The nanobody covered a surface of peptidyl-prolyl cis-trans isomerase from Capnocytophaga canimorsus formed mainly by strands and their adjoining loops. This surface presented tyrosines, aliphatic side chains, a loop of threonines and prolines, and a pair of glutamates.

Target sequence: MNTYVDSEHGFKYHYIRQNPEATYTAKFGDIVTYTYGITNLEGKTIYEITPTPLVYYVDKEELFYGLRTALKILKENETARFFFPSEIAFGYHGDKNKIGSNQPIIVEVTVLKIEKEEKSTSENQQ

Starting nanobody: QVQLQESGGGLVQAGGSLRLSCVASGRTFSKYQSVWFRQAPGKERKFVAAIRLRATLYAESVKGRFTISRDNAKNTVHLQMNSLKPEDTAVYYCHSFLALNFEQYWGKGTQVTVSS

A model of the two together, with the target as the first chain:
Amino acid sequence: MNTYVDSEHGFKYHYIRQNPEATYTAKFGDIVTYTYGITNLEGKTIYEITPTPLVYYVDKEELFYGLRTALKILKENETARFFFPSEIAFGYHGDKNKIGSNQPIIVEVTVLKIEKEEKSTSENQQ
Amino acid sequence: QVQLQESGGGLVQAGGSLRLSCVASGRTFSKYQSVWFRQAPGKERKFVAAIRLRATLYAESVKGRFTISRDNAKNTVHLQMNSLKPEDTAVYYCHSFLALNFEQYWGKGTQVTVSS
């Protein structure tokens, strides 16, 4: 009934869409294709869901801690809403744009695809 | 001053090829995801292709026909468009995105017209 999850990383999340057929979560060096958007705690949009799928090389690139962790929690074709206190997000400094100092955020993340190893990033097309 | 400038559009017959380029100035874009979008008259802007480092993504409608590539030394992204069809007719936009801080930039677009 209740799908809220307390993570070990200092935030809560709940699934909007689960994929029970999937079992794999991203590991170091994997390539995650995802989208996300950000609201405040009142549900008002700060950043719309990204206009294109984004690519993240797991733990080889910088992302704010909450998002980096979220992309290792979700399986392929899953969507969840993450409640990040500011220290898990943009902290004291904010993002120097629409997210201010010490602002908690809600982030809706969808993982579209997880690709293992280097060959899945090959310039050779399928 | 960050700017994205597309070039390489034009009129081409169905079955033909075009190569689009997007040159970025004012900043090195090696850490950004580069994206091509297109917008046909009266339609919403649609995703075409994206590249981040060595990873590439393609819309299903262009897979196998279009190839995105990137020359970091020239701060340039290319879209090689082969086997063009009339439905590929659109204004093609270059887009750069950095997820770390939601930083993004759009080009002004270049027209591609594919005649039958």
């Amino acid at each position: 009934m209740n799908t809220y999850v307390d993570s070990e990383h200092g935030f809560k999340y709940h699934y909007i869409r689960q994929n029970p057929e999937a079992t794999y979560t991203a590991k170091f060096g994997d390539i995650v294709t995802y989208t996300y958007g950000i609201t405040n705690l009142e549900g008002k949009t700060i950043y719309e869901i990204t206009p294109t799928p984004l690519v993240y090389y797991v733990d080889k690139e910088e992302l704010f801690y909450g998002l980096r962790t979220a992309l290792k929690i979700l399986k392929e074709n899953e969507t969840a809403r993450f409640f990040f206190p500011s220290e898990i997000a943009f902290g004291y400094h904010g993002d120097k744009n629409k997210i201010g100092s010490n602002q908690p955020i809600i982030v809706e993340v969808t993982v579209l695809k997880i690709e293992k190893e280097e060959k899945s990033t090959s310039e050779n097309q399928q | 001053q960050v700017q994205l400038q597309e070039s390489g559009g034009g009129l081409v017959q169905a079955g033909g090829s075009l190569r689009l380029s997007c040159v970025a100035s004012g900043r090195t874009f090696s850490k950004y995801q580069s994206v091509w979008f297109r917008q046909a008259p009266g339609k919403e802007r649609k995703f075409v292709a994206a590249i981040r480092l060595r990873a590439t993504l393609y819309a299903e409608s262009v897979k196998g026909r279009f190839t995105i590539s990137r020359d970091n030394a020239k701060n340039t992204v290319h879209l090689q468009m082969n086997s063009l069809k009339p439905e590929d007719t659109a204004v093609y936009y270059c887009h750069s995105f950095l997820a770390l801080n939601f930083e993004q930039y759009w080009g002004k677009g270049t027209q591609v017209t594919v005649s039958s």

All structures were computed, and each outcome reflects a prediction about the interface, not a measured affinity. Residues are numbered sequentially along each chain, not by an antibody scheme.

In the starting binder, Gln33 of CDR1 hydrogen-bonded to the backbone of target Pro53 and Val55. CDR2 lay against target Val55 and Tyr57, CDR3 reached the region around target Tyr36, and the framework residues Phe37 and Phe47 rested on target Thr52. Each trial mutated the best binder so far, termed the parent.

Trial 1 combined Leu57 to Ile in CDR2 with Ala99 to Gly in CDR3 and gave a poorer predicted binder. In the parent, Leu57 lay against target Thr33, Pro53 and Val55, and Ala99 made a backbone hydrogen bond to target Tyr36. The mutant could not be placed reliably on the target, so neither mutation could be singled out.

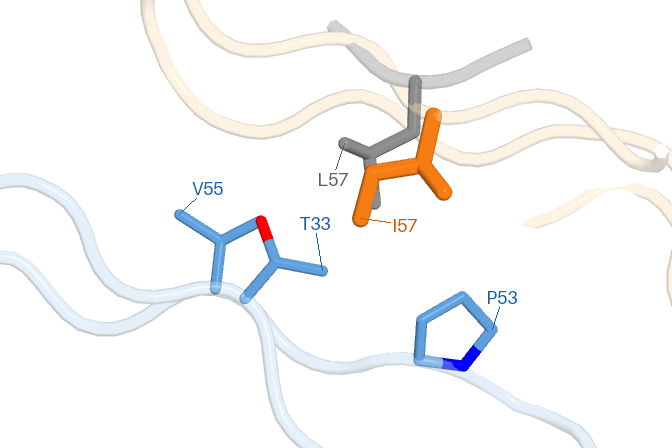
Leu57 to Ile, with the old side chain in gray, the new one in orange, and target Thr33, Pro53 and Val55 in blue. In every panel, a dashed line is a polar contact in that particular model; the text goes by what most predictions agree on, which may be fewer bonds.

In trial 2, Val35 to Ser in CDR1 produced a far better predicted binder, which became the parent. Valine had pressed against target Thr52, whereas serine only grazed it. A smaller, polar side chain may have let the target loop settle more comfortably, although the contacts alone did not explain so large a gain.

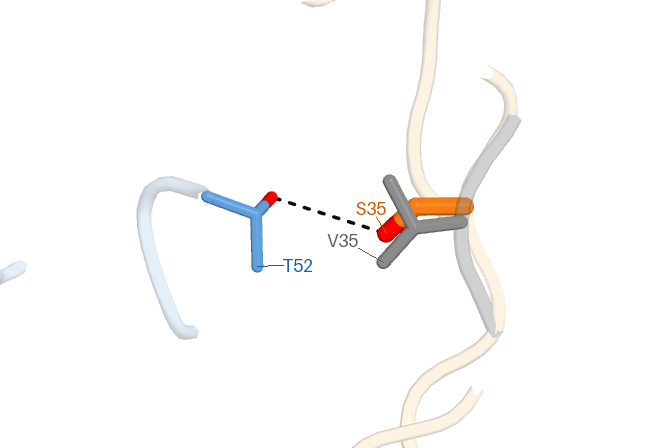
Val35 to Ser beside target Thr52.

Trial 3 paired Ala50 to Ser in CDR2 with Phe102 to Ile in CDR3, and the result was a poorer predicted binder. Binder position 50 stayed marginal to the interface. Phe102 had spanned target Tyr36, Tyr47 and Thr50, but isoleucine kept only Tyr47, and the backbone hydrogen bond from binder Ala99 to target Tyr36 disappeared. Reduced engagement of that tyrosine was a plausible cause.

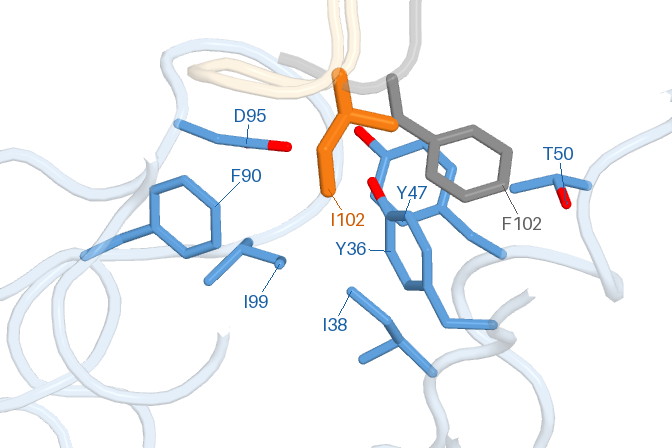
Phe102 to Ile among target Tyr36, Ile38, Tyr47 and Thr50.

Phe97 to Leu in CDR3, the sole mutation of trial 4, made the nanobody a poorer predicted binder. The ring had contacted target Thr50 and Leu54, while leucine reached only Leu54. Elsewhere, binder Phe102 gained target Ile38 and binder Leu100 lost target Glu62. The reach of a flat aromatic ring appeared to matter here.

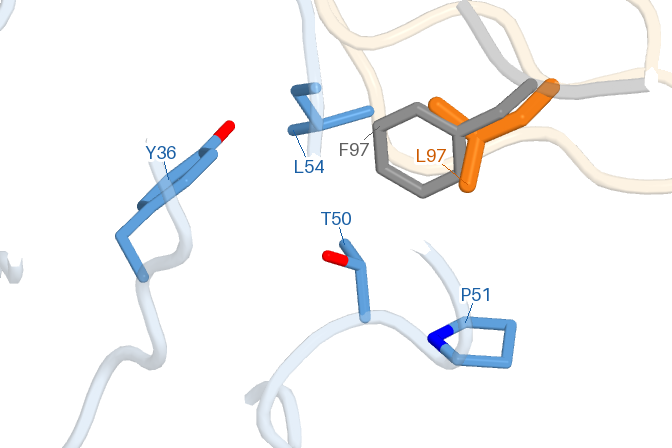
Phe97 to Leu with target Tyr36, Thr50, Pro51 and Leu54.

Trial 5 introduced Leu57 to Thr and, in CDR3, His95 to Trp, yielding a poorer predicted binder. Tryptophan lay against target Pro51 and Thr52, which histidine had only brushed. Threonine, however, kept none of the contacts of Leu57, and binder Phe47 lost target Pro53. These losses may have outweighed the added packing.

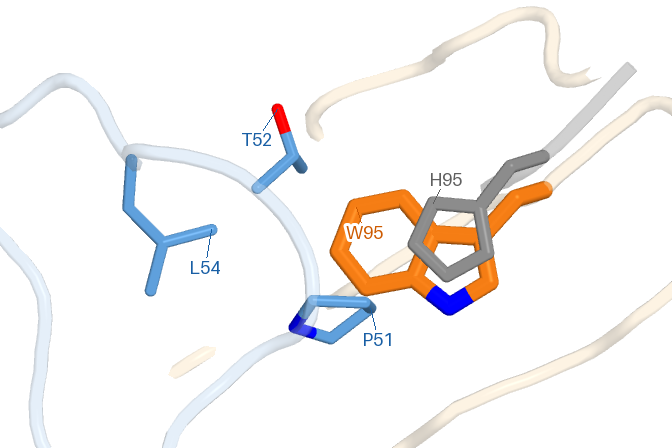
His95 to Trp near target Pro51, Thr52 and Leu54.

With Ser35 to Leu and Leu57 to Arg, trial 6 gave a far poorer predicted binder. No dependable binding arrangement emerged. Leucine could have crowded target Thr52, and arginine brought charge to a largely nonpolar contact with target Pro53 and Val55, but the two effects were not separable.

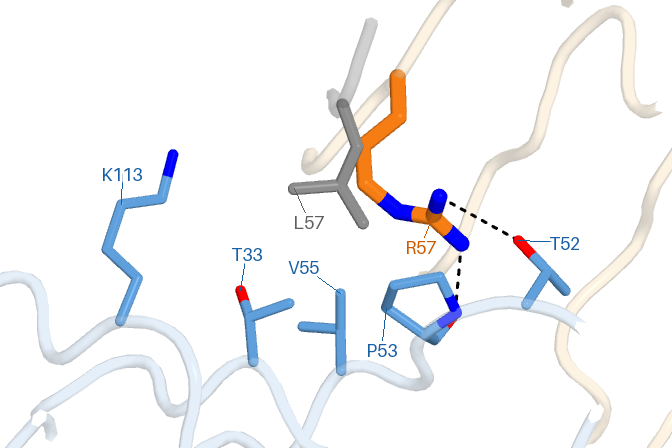
Leu57 to Arg with target Thr33, Pro53, Val55 and Lys113.

Trial 7 tested Gln33 to Tyr alongside Leu57 to Arg, and this too was a far poorer predicted binder. Its position on the target was uncertain. Tyrosine removed the amide that had bonded to the backbone of target Pro53 and Val55, though the arginine shared with trial 6 could equally have been responsible.

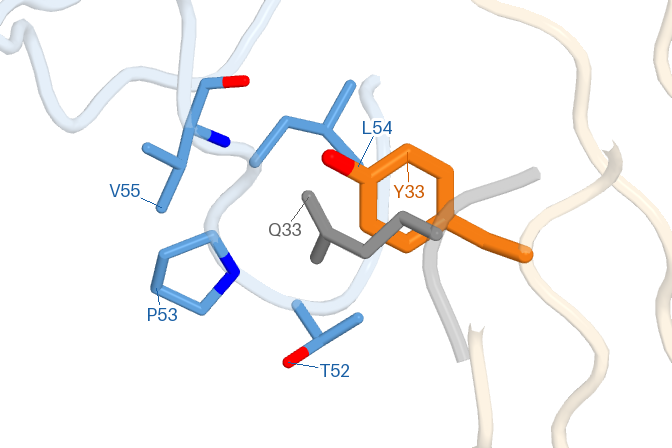
Gln33 to Tyr alongside target Thr52, Pro53, Leu54 and Val55.

Leu57 to His and Phe97 to Trp, in trial 8, resulted in a far poorer predicted binder, again without a reliable model of the complex. Histidine may have suited the patch at target Pro53 and Val55 badly, or tryptophan may have been too large for the space by target Thr50 and Leu54.

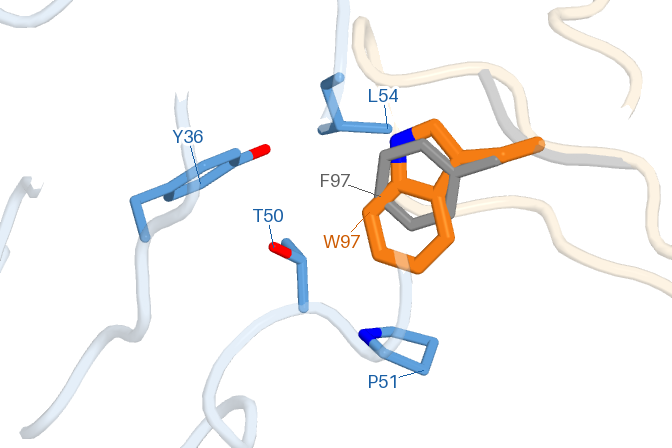
Phe97 to Trp with target Tyr36, Thr50, Pro51 and Leu54.

Trial 9 combined Arg52 to His in CDR2 with Phe97 to Tyr and gave a better predicted binder, so both mutations were carried forward. Arginine had formed a salt bridge with target Glu61 and a backbone hydrogen bond to target Tyr57. Histidine instead packed against both, hydrogen-bonded to the glutamate and retained target Val55. Tyr97 preserved the ring contacts and added a hydrogen bond to target Tyr36, while binder Ala99 lost its bond to that residue. Binder Phe102 exchanged target Thr50 for Ile38 and Phe90. Either mutation could have supplied the gain.

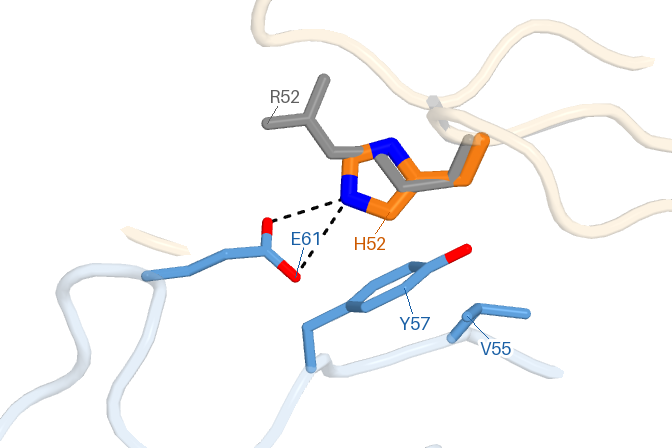
Arg52 to His facing target Val55, Tyr57 and Glu61.

In trial 10, Leu57 to Pro with Ala99 to Asn produced a far poorer predicted binder. Asparagine hydrogen-bonded to target Tyr34 and Tyr36 and met target Leu63, all of which alanine had scarcely reached. Proline, however, lost target Thr33 and Pro53, keeping only Val55, and may also have strained the CDR2 backbone. The new hydrogen bonds did not rescue the pair.

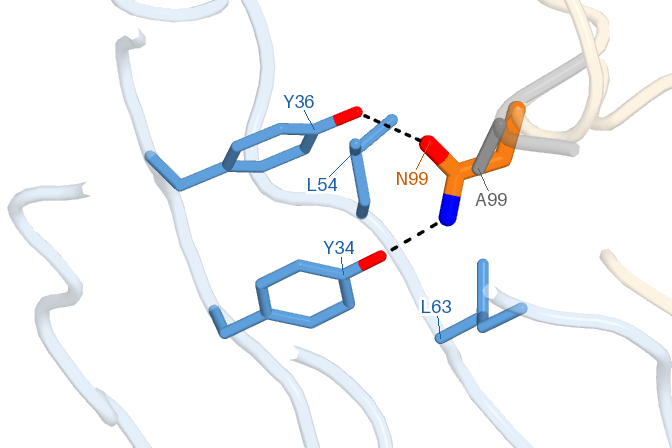
Ala99 to Asn among target Tyr34, Tyr36, Leu54 and Leu63.

His95 to Ser and Tyr97 to Met made the design of trial 11 a far poorer predicted binder. Serine gave up light contact with target Pro51 and Thr52. Methionine held target Leu54 but lost Thr50 and the bond to Tyr36, consistent with the need for a ring suggested by trial 4. Binder Ala99 regained its backbone bond, but binder Phe102 and Trp106 lost target Phe90 and Pro51, respectively.

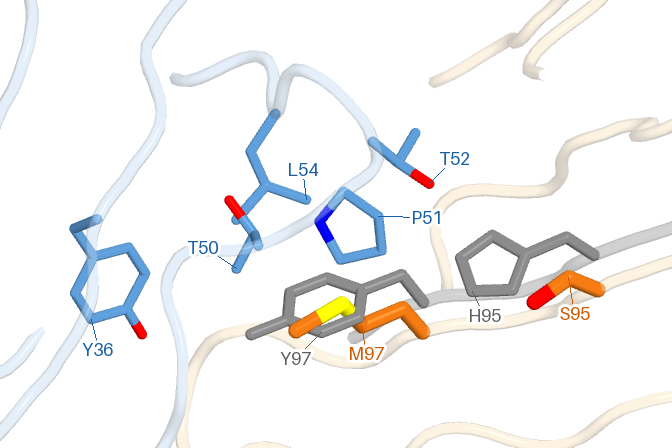
Tyr97 to Met and His95 to Ser with target Tyr36, Thr50, Pro51, Thr52 and Leu54.

Trial 12, comprising Ser35 to Thr and Ala50 to Pro, yielded a poorer predicted binder. Threonine restored the closer contact with target Thr52 that valine had made, while proline remained peripheral. In CDR2, His52 gained a backbone hydrogen bond to target Tyr57, but Ala55 lost packing with target Val55 and Tyr57, and Leu57 lost target Thr33. Either renewed bulk at position 35 or a proline-induced shift of CDR2 could explain the result.

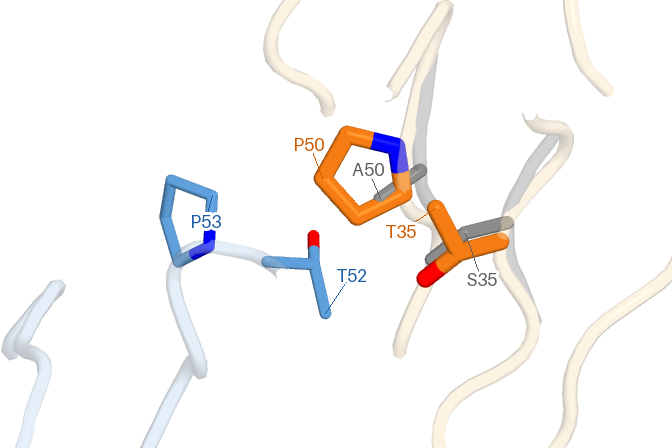
Ser35 to Thr and Ala50 to Pro beside target Thr52 and Pro53.

Leu57 to Met, in trial 13, gave a comparable predicted binder, and the parent was retained. Methionine covered target Pro53 and Val55 but not Thr33, suggesting that the first two were the more important contacts.

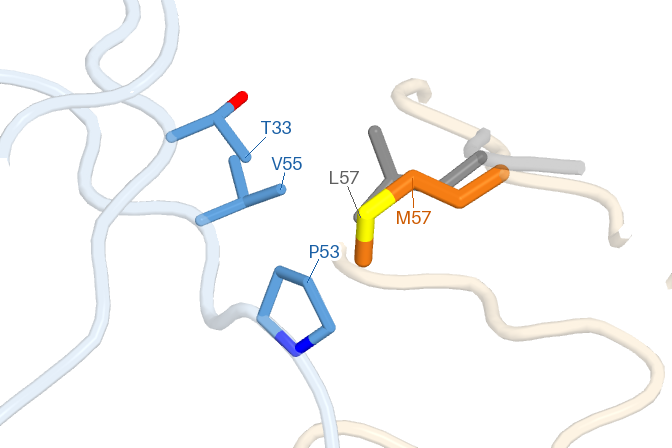
Leu57 to Met with target Thr33, Pro53 and Val55.

Trial 14 paired Tyr97 to Phe with Phe102 to Gln, and the resulting better predicted binder became the parent. Phe97 lacked the hydrogen bond to target Tyr36 but packed against it, as well as target Thr50 and Leu54. Gln102 now hydrogen-bonded to that tyrosine and still lay against target Tyr36, Ile38 and Tyr47, though not Phe90 or Asp95. Binder Leu53 and Ala99 gained packing with target Glu61 and Tyr36, respectively, and binder Trp106 lost target Pro51. Glutamine may have been the better-placed polar partner, but neither mutation was tested alone.

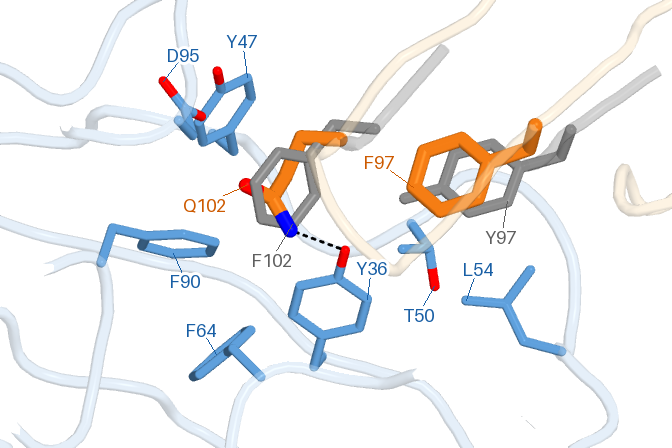
Phe102 to Gln and Tyr97 to Phe among target Tyr36, Tyr47, Thr50 and Leu54.

In trial 15, Phe97 to Glu and Gln104 to Leu, both in CDR3, gave a far poorer predicted binder. Glutamate kept only target Leu54, and leucine lost a faint contact with target Pro51. Binder Leu53 and Gln102 also parted from target Glu61 and Ile38, respectively. Replacing a well-packed ring with a charge was probably the larger cost.

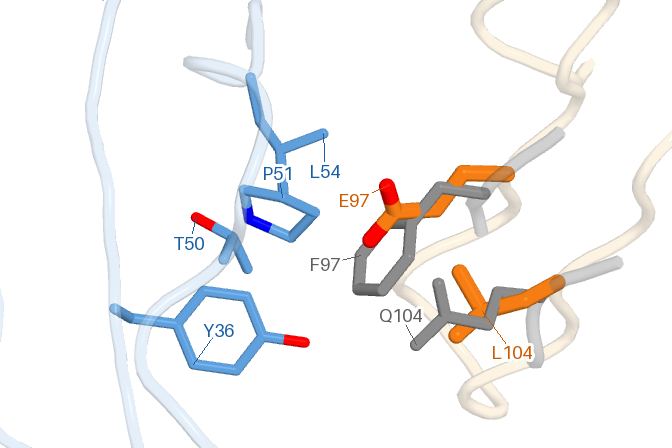
Phe97 to Glu and Gln104 to Leu with target Tyr36, Thr50, Pro51 and Leu54.

Ser35 to Arg and Ala99 to Tyr, in trial 16, led to a far poorer predicted binder that could not be docked with confidence. Both put large side chains where small ones had sat, beside target Thr52 and Tyr36 respectively, so crowding was a reasonable inference.

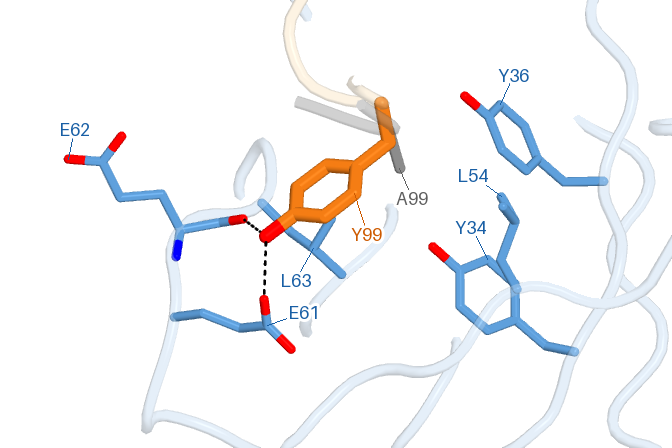
Ala99 to Tyr near target Tyr34, Tyr36, Leu54 and Leu63.

The best design overall came from trial 14. It carried Val35 to Ser, Arg52 to His and Phe102 to Gln, and was a far better predicted binder than the starting nanobody, with a confidently modelled interface.

Final sequence: QVQLQESGGGLVQAGGSLRLSCVASGRTFSKYQSSWFRQAPGKERKFVAAIHLRATLYAESVKGRFTISRDNAKNTVHLQMNSLKPEDTAVYYCHSFLALNQEQYWGKGTQVTVSS

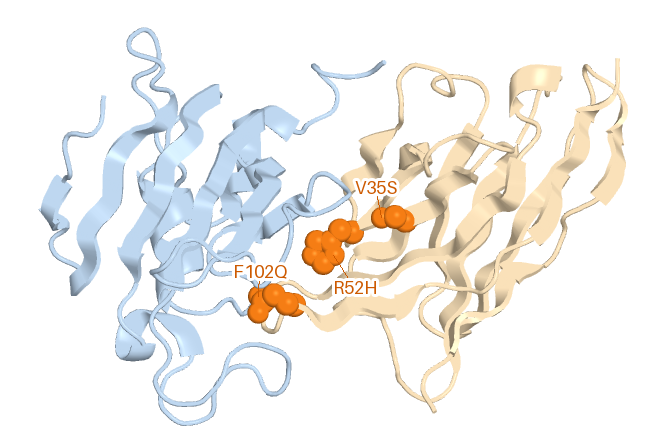
The final complex, with the target in pale blue, the binder in pale orange and side chains that differ from the start as orange spheres.

Overall, the predictions favored a small serine at binder position 35, opposite target Thr52, and phenylalanine or tyrosine at 97, spanning target Thr50 and Leu54. At 57 they favored leucine or methionine over target Pro53 and Val55. Histidine at 52 and glutamine at 102, which combined packing with hydrogen bonds to target Glu61 and Tyr36 respectively, were each supported only as part of a pair. Binder Gln33, Phe37, Phe47, Leu53 and Leu100, together with backbone hydrogen bonds from Arg54, Ala55 and Ala99, completed the interface.

The predictions disfavored leucine at binder position 97. Less certainly, because the evidence came from paired mutations, they also disfavored methionine, glutamate or tryptophan there, added bulk at 35, isoleucine at 102, replacement of Gln33, Ala50, His95 or Ala99, and polar, charged, beta-branched or proline residues at 57.